The starting design is an 86-residue minibinder that rests helices 2 and 5 against a largely helical patch of its target, a bacterial ATP-dependent DNA helicase RecG C-terminal domain-containing protein. All structures and outcomes here are computed, and none has been confirmed by experiment.

Target: MKMQHFDLCPIPSSNISDLNLALFIYEYLPQAVSQEILEQNERTVNEQLAATKMIASVDEPIPTVLGILTIGKRPQDFLHGAYIQFLRIDGNELTDEIFDSEEIRGAISDQIRRLDEKLMGHNRVAVDITSGPIEKRTADYPLEALQQITRNAIMHRTYEGTHAPVRVNWFNNRIEILSPGGVFGGVTKDNFGDPGATDYRNPNLAEAMRTLGFVQRFGMGIPIARRLLSKNGNAEPNFSLLDTFINVTIYRNDRNDS

Starting binder: SDGEVAGMTKAQLRARYREVAKEMAYQESDDDRPFVAPLVAIARVLASRSSPADRRRMERAIARGQEGTPEGIALLIFTIWALLNK

Co-folded model of the target and the binder:
């Protein structure tokens, strides 16, 4: 008997009223369904929810884990660890002073947008006008690389059996991104981050995040991030792959600003 | 009153709908009921410009939305969206 992925499991304690249907119709549905189909579509709301796997079925309209994560009003009422803890630390150790902290909650798209604001707000850009005839702009981190790596953590983390969030710890010299759950399925220490070396703990969440435009097709997020880091002059990221969590360390660009 | 929506083009109604739906989607409250009146205003204009079948569909959705239940309000917003995309 095949086991169903956790992201399609119904949450029996939830019901349709736990879904933010305005969010579903405003954000998700226009990107999930072509304009031609929308123009001819006679589907009910429950049929659209079932077709997008946000509920178990039309006949048993119980939200799935996917539904709660992507369009839930308060996903954390059902999946207690389904949030991001962000820290900006004035130093290179967790015991140093914290400038900024936030527990980023809500549906996945809300979490990603709030995290992107933090990533943008703390990422410094140096401007070099002395090296050549054209102004050069070099960030401490390429923003798209940070986005790919943090979204990868959100997509691949375990949502089952833990209260642990994704943690983003922004030190003076590096960013550490910790996600609950080890590597999954056919992904190993030897192939982690390779193009095409993909297996999904949450394949339906991955599809929803692709539909919303947050992640790349075909497992290209980590390869793209590594290329962007190299192009920006950052060191190679470090991947610490443990049985129960993954820690990705991204080092600040140590450029000479003179 | 919502007489201002009565003269709107379909494009203007779509913009008004998106404004209301965005506010509803991102509200801090769980209470959708304050959005029923502005949605009904849009829905009535669309119904008046629609085929008899679409008018009946919209009239049912309005009645359900005015009950104030989450399911009824969802049917109302979905029906407005569907008719705006027709």
């Amino acid at each position: 008997m095949k086991m169903q992925h956790f992201d399609l499991c119904p949450i029996p304690s939830s019901n349709i009223s736990d879904l933010n249907l305005a969010l579903f119709i405003y954000e998700y549905l226009p990107q999930a369904v072509s304009q031609e189909i929308l123009e001819q579509n006679e589907r009910t709301v429950n049929e659209q929810l079932a077709a997008t796997k946000m509920i178990a079925s039309v006949d048993e309209p119980i939200p799935t884990v996917l539904g709660i994560l992507t369009i839930g009003k308060r996903p954390q009422d059902f999946l207690h660890g389904a949030y991001i803890q962000f820290l900006r630390i004035d130093g290179n150790e967790l015991t140093d002073e914290i400038f900024d902290s936030e527990e980023i909650r809500g549906a996945i798209s809300d979490q990603i947008r709030r995290l992107d604001e933090k990533l943008m707000g703390h990422n410094r850009v140096a401007v070099d006008i002395t090296s050549g005839p054209i102004e050069k702009r070099t960030a401490d981190y390429p923003l798209e690389a940070l986005q790919q790596i943090t979204r990868n953590a959100i997509m691949h983390r375990t949502y089952e059996g833990t209260h642990a969030p994704v943690r983003v710890n922004w030190f003076n010299n590096r960013i550490e991104i910790l996600s609950p759950g080890g590597v999954f399925g056919g992904v190993t220490k030897d192939n982690f981050g390779d193009p095409g070396a993909t297996d999904y703990r949450n394949p339906n969440l991955a599809e929803a995040m692709r539909t919303l435009g947050f992640v790349q097709r075909f497992g290209m997020g980590i390869p793209i991030a590594r290329r962007l880091l190299s192009k920006n002059g950052n060191a190679e990221p470090n991947f610490s792959l443990l049985d129960t969590f993954i820690n990705v360390t991204i080092y600040r660009n140590d450029r000479n600003d003179s | 009153s919502d007489g201002e929506v009565a003269g709107m083009t379909k494009a203007q109604l779509r913009a008004r709908y998106r404004e209301v739906a965005k506010e509803m989607a991102y509200q801090e409250s769980d209470d959708d009921r304050p959005f029923v009146a502005p949605l009904v205003a849009i829905a009535r204009v669309l119904a008046s410009r629609s085929s008899p079948a679409d008018r009946r569909r919209m009239e049912r959705a309005i009645a359900r939305g005015q009950e104030g239940t989450p399911e009824g309000i969802a049917l109302l917003i979905f029906t407005i969206w569907a008719l705006l995309n027709k």

Helix 2 covers target A22, L23 and Y26, while helix 5 meets target L21, I25, L29, L38 and V45. Both chains have a Y26, so watch which is meant. Edits always refer to the binder.

## Mutant 1: Y26P, D30E, L75A

Binder Y26 lies against target L23 and Y26 and hydrogen-bonds to target E27. D30 forms a salt bridge with target R74, and L75 grazes target V45. Predicted binding is far weaker, with no reliable placement of the binder. Proline disrupting helix 2 is a plausible cause, though it is not tested alone.

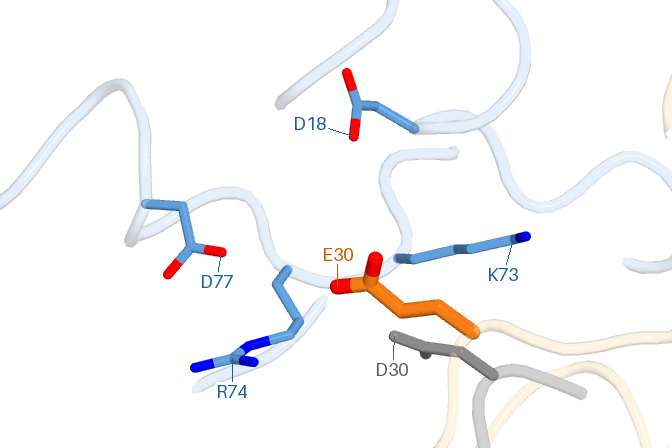
D30E near target K73 and R74, with the old side chain gray, the new one orange and target residues blue. Throughout, dashed lines are the polar contacts of just the one model drawn; the discussion ignores those that don't recur across predictions.

## Mutant 2: A21F, W81S, N85R

A21 touches target Y26, W81 covers target L29 and L38, and N85 just reaches target L38 and E39. These edits are predicted to impair binding severely. No convincing complex emerges, possibly because serine cannot replace tryptophan's broad nonpolar surface.

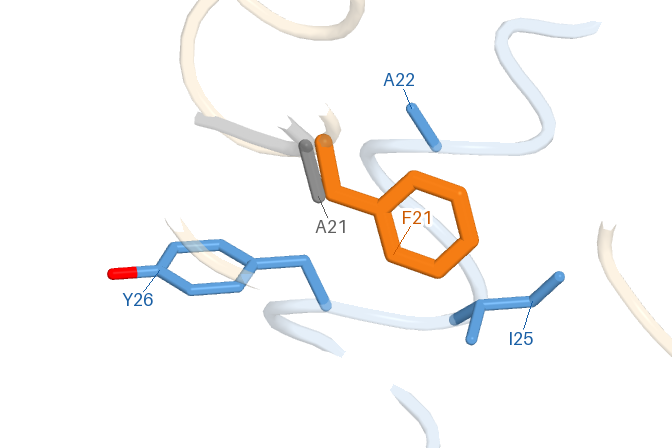
A21F beside target A22, I25 and Y26.

## Mutant 3: R18K, Y26L, A74S

R18 brushes target Y26, binder Y26 hydrogen-bonds to target E27, and A74 sits on target L21. The mutant has much weaker predicted binding, and its docking is uncertain. Leucine lacks tyrosine's hydroxyl and serine adds polarity at a greasy contact, so either could contribute.

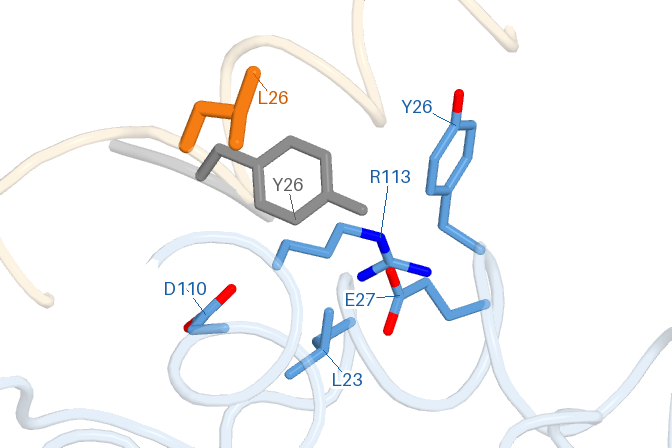
Y26L laid onto the earlier design's pose, near target L23, Y26 and E27.

## Mutant 4: A25V, F78L

A25 nestles among target A22, L23 and Y26, its backbone hydrogen-bonded to target N20. F78 contacts target L29, V45 and Q48. Predicted binding weakens sharply, so the starting design remains the current lead. There is no dependable pose to inspect, but branched valine may crowd alanine's snug site.

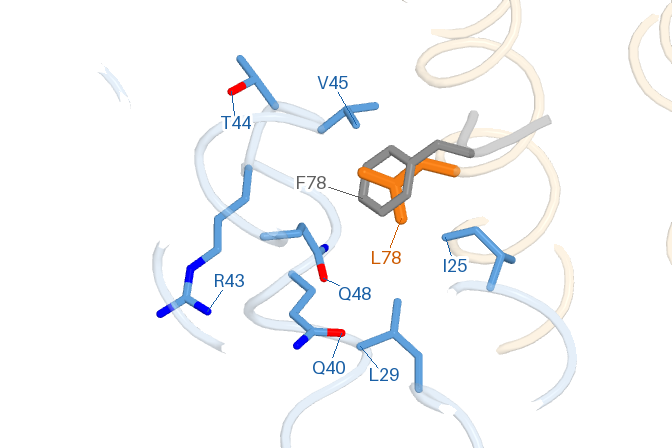
F78L among target I25, L29, V45 and Q48.

## Mutant 5: L75Q, W81F

L75 only skims target V45, while W81 rests on target L29 and L38. The pair is predicted to improve binding greatly, making this the current lead. Q75 now presses against target V45, and F81 meets target P30 and L38. The smaller ring may seat better, and glutamine may suit a partly exposed position, but their contributions cannot be separated.

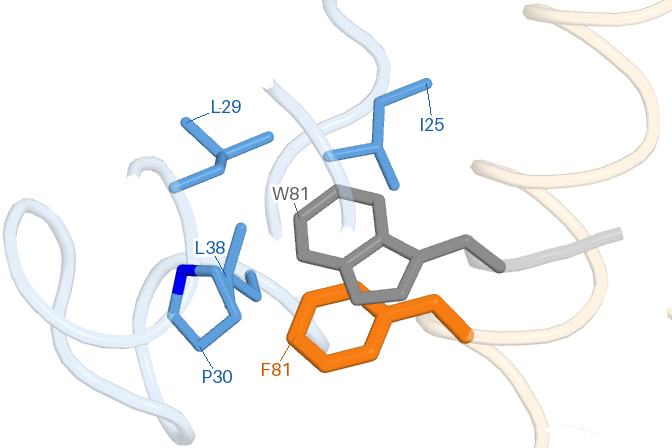
W81F with target I25, L29, P30 and L38.

## Mutant 6: Y26W, F78Y, K86Y

Binder Y26 engages target L23, Y26 and E27, F78 lies against target L29, V45 and Q48, and K86 grazes target E39. Predicted binding is weaker than the current lead's.

W26 trades those partners for target R113. Y78 gains hydrogen bonds to target Q48 and the R43 backbone, Y86 contacts target E39, and A74 loses target V45. The new bonds may not repay the lost contacts and the cost of stripping water from a hydroxyl.

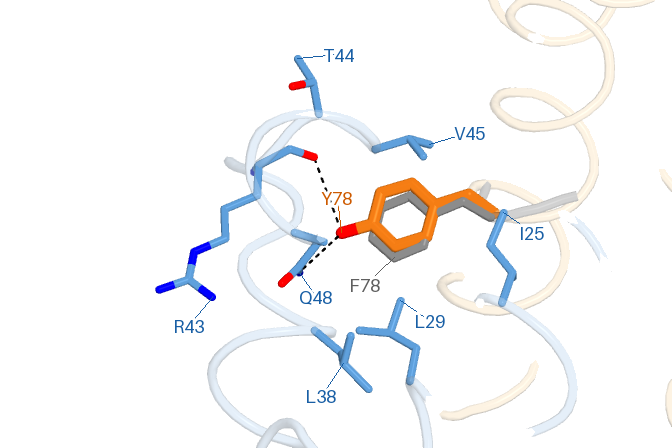
F78Y near target L29, R43, V45 and Q48.

## Mutant 7: Y26N, Q75Y

The binder's Y26 spans target L23, Y26 and E27, and Q75 adjoins target V45. Replacing both is predicted to impair binding heavily, and the binder finds no clear placement. Asparagine may be too short to stand in for tyrosine, or the new ring at 75 too bulky.

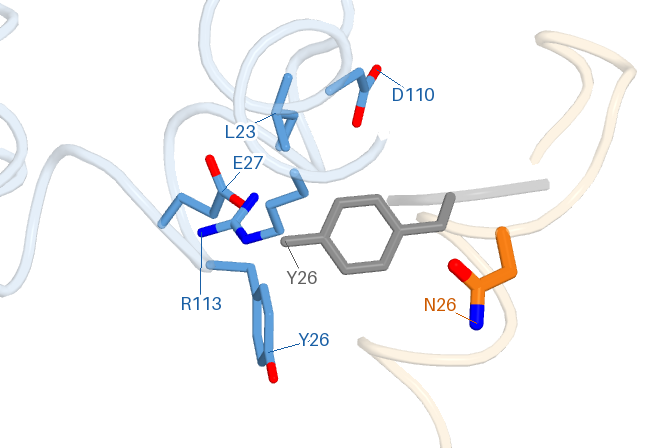
Y26N superimposed on the earlier design's pose, beside target L23, Y26 and E27.

## Mutant 8: A74L, N85R

In the current lead, A74 touches target L21 and V45, and N85 touches target Q35. Predicted binding comes out far weaker. L74 keeps both partners, R85 shifts to target L38, and F81 gains target I25, but A25 loses target Y26. Leucine may wedge the surfaces apart, though the arginine could also be responsible.

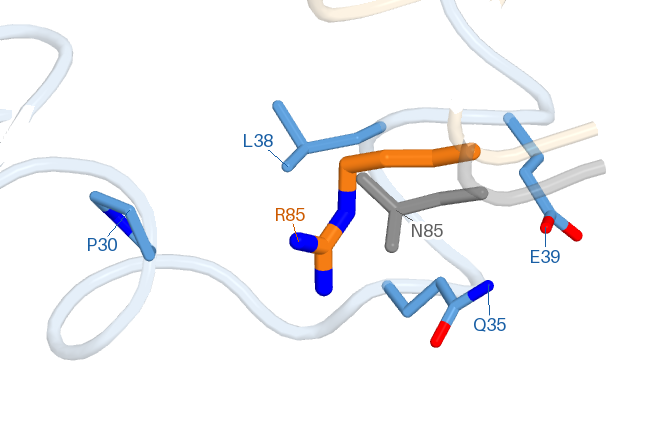
N85R alongside target P30, Q35, L38 and E39.

## Mutant 9: A21L, A43L

A21 leans on target Y26, whereas A43 in helix 3 makes no lasting target contact. Predicted binding is essentially unchanged, and neither edit is kept.

L21 adds target A22 and I25, F81 adds target I25 and L29, and binder D32 pairs with target K73. Meanwhile, binder A25, A74 and I77 each lose a contact, so gains and losses may cancel.

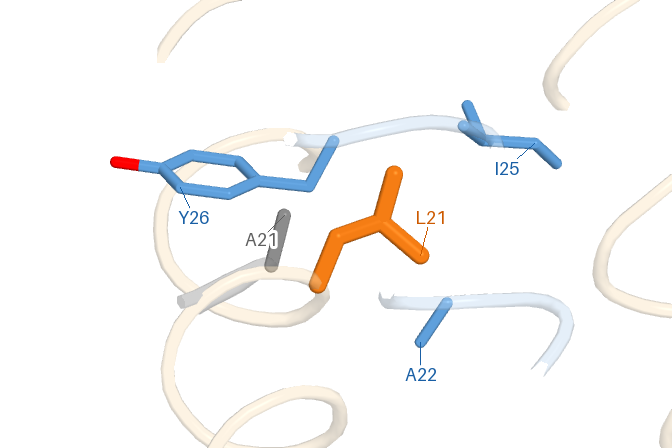
A21L next to target A22, I25 and Y26.

## Mutant 10: K22R, D30L

K22 lies along target Y26, and D30 pairs with target R74. Together the edits are predicted to impair binding. R22 retains its partner, while L30 touches target K73 but cannot form a salt bridge. Losing the negative charge beside this basic loop is the likelier cause.

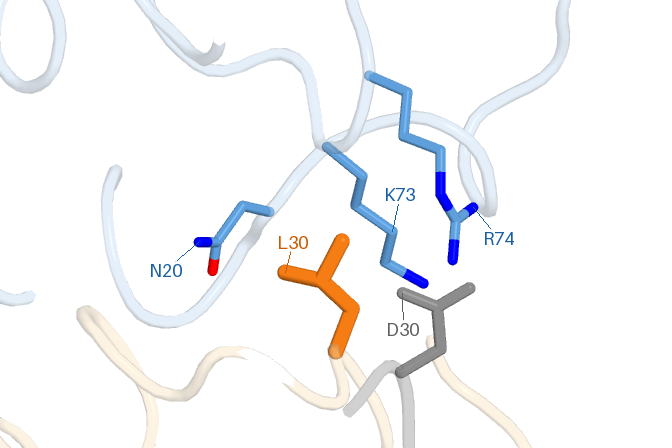
D30L near target N20, K73 and R74.

## Mutant 11: V40A, A61V

Neither V40 in helix 3 nor A61 in helix 4 consistently touches the target. Predicted binding is much weaker. The replacements also stay off the interface, so contacts do not explain the result. Disturbed packing within the binder is one possibility.

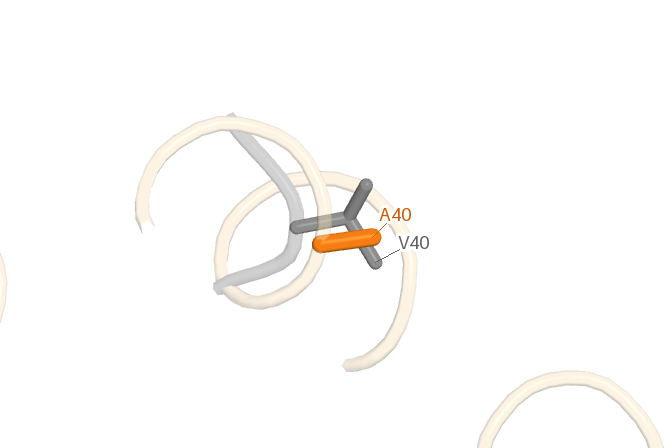
V40A, with no target residue close enough to draw.

## Mutant 12: E71R, A74S

E71 lightly brushes target I16 and L21, and A74 rests on target L21 and V45. This combination is predicted to impair binding greatly. R71 has no stable target partner and S74 loses target V45, although binder F78 and F81 pick up contacts. Serine may suit this nonpolar spot poorly, and the charge reversal could matter too.

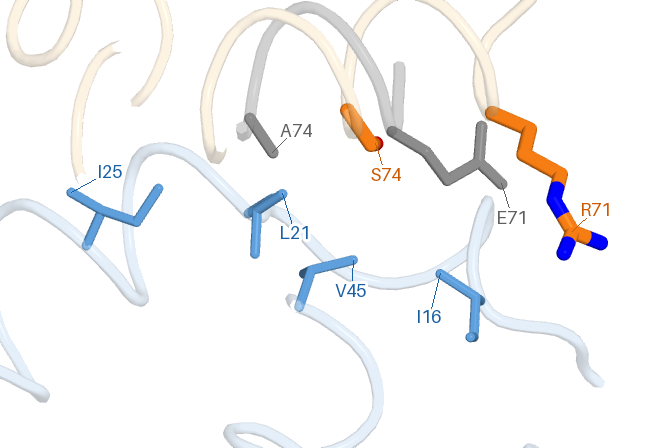
A74S and E71R with target I16, L21, I25 and V45.

## Mutant 13: Y17W, R18L

Y17 makes glancing contact with target I25, as R18 does with target Y26. Predicted binding is stronger, and both edits join the current lead.

W17 now covers target I25 and Y26, and L18 meets that same tyrosine. Binder Y26 gives up target L23, Y26 and the E27 hydrogen bond to bond with target D110, while F78 gains target I25. Fuller nonpolar coverage plausibly helps, though the rearrangement may contribute.

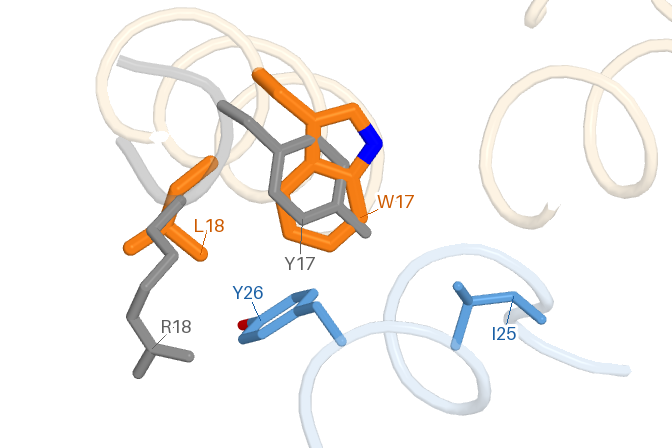
Y17W and R18L beside target I25 and Y26.

## Mutant 14: A25V, I77Y

A25 touches target L23 and bonds through its backbone to target N20, and I77 sits against target A22 and I25. The result is far weaker predicted binding, without a trustworthy pose. Both edits add bulk where the chains approach closely, which suggests crowding.

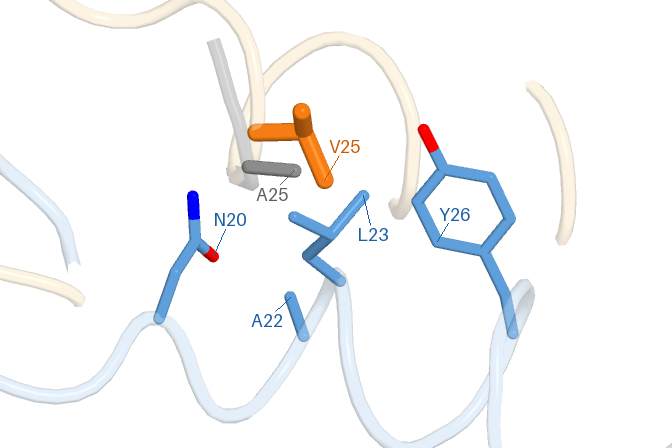
A25V overlaid on the earlier design's pose, among target N20, A22, L23 and Y26.

## Mutant 15: I77L, F78L, A82S

I77 contacts target A22 and I25, F78 reaches target I25, L29, L38 and Q48, and A82 skims target L38. The edits are predicted to improve binding, and all are kept.

L77 holds the same partners, L78 settles on target I25 and V45, and S82 remains peripheral. Binder E71 loses target I16. The helix-friendly leucines may simply fit better. F78L also appears in mutant 4, which points to A25V as the problem there, although the surrounding sequence differs.

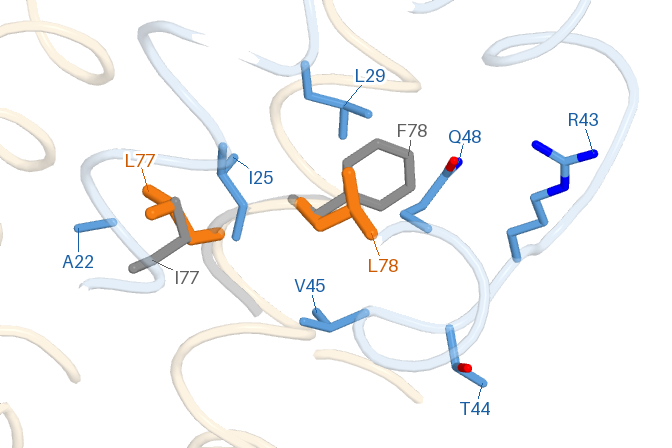
F78L and I77L near target A22, I25, L29 and V45.

## What this target wants

The best design is mutant 15, which carries Y17W, R18L, L75Q, I77L, F78L, W81F and A82S. Its interface is confidently modelled, and its predicted binding is far stronger than the starting design's.

Final binder: SDGEVAGMTKAQLRARWLEVAKEMAYQESDDDRPFVAPLVAIARVLASRSSPADRRRMERAIARGQEGTPEGIAQLLLTIFSLLNK

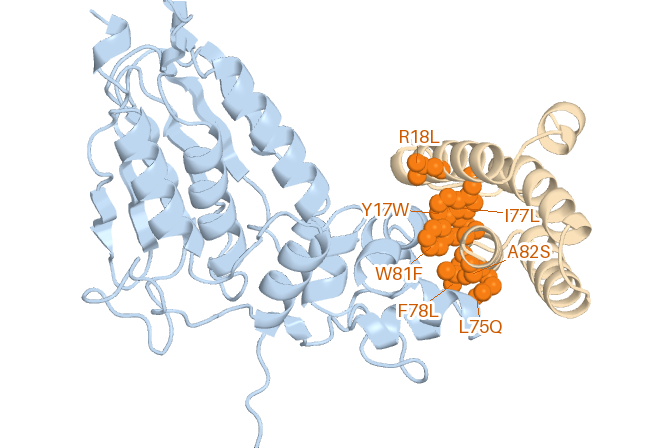
The final complex, with the target pale blue, the binder pale orange and side chains that differ from the start as orange spheres.

Since every mutant combines edits, preferences at single positions are inferences. The predictions favor nonpolar coverage of target A22, I25 and Y26 by binder W17, L18, M24, L77 and L78, with binder F81 against target P30 and L38. They also favor small alanines at the close-fitting binder positions 25 and 74.

Polar contacts surround this core. Binder Y26 hydrogen-bonds to target D110, Q75 to the target V45 backbone, and R57 to the target N41 backbone. Binder D30 pairs with target K73 and R74, and binder R60 with target E42.

The predictions argue against enlarging binder A25, making A74 bulky or polar, replacing binder Y26, or removing the charge at 30. Tyrosine at 77 and serine at 81 are also suspect, and edits to helices 3 and 4 deserve caution even where they do not touch the target.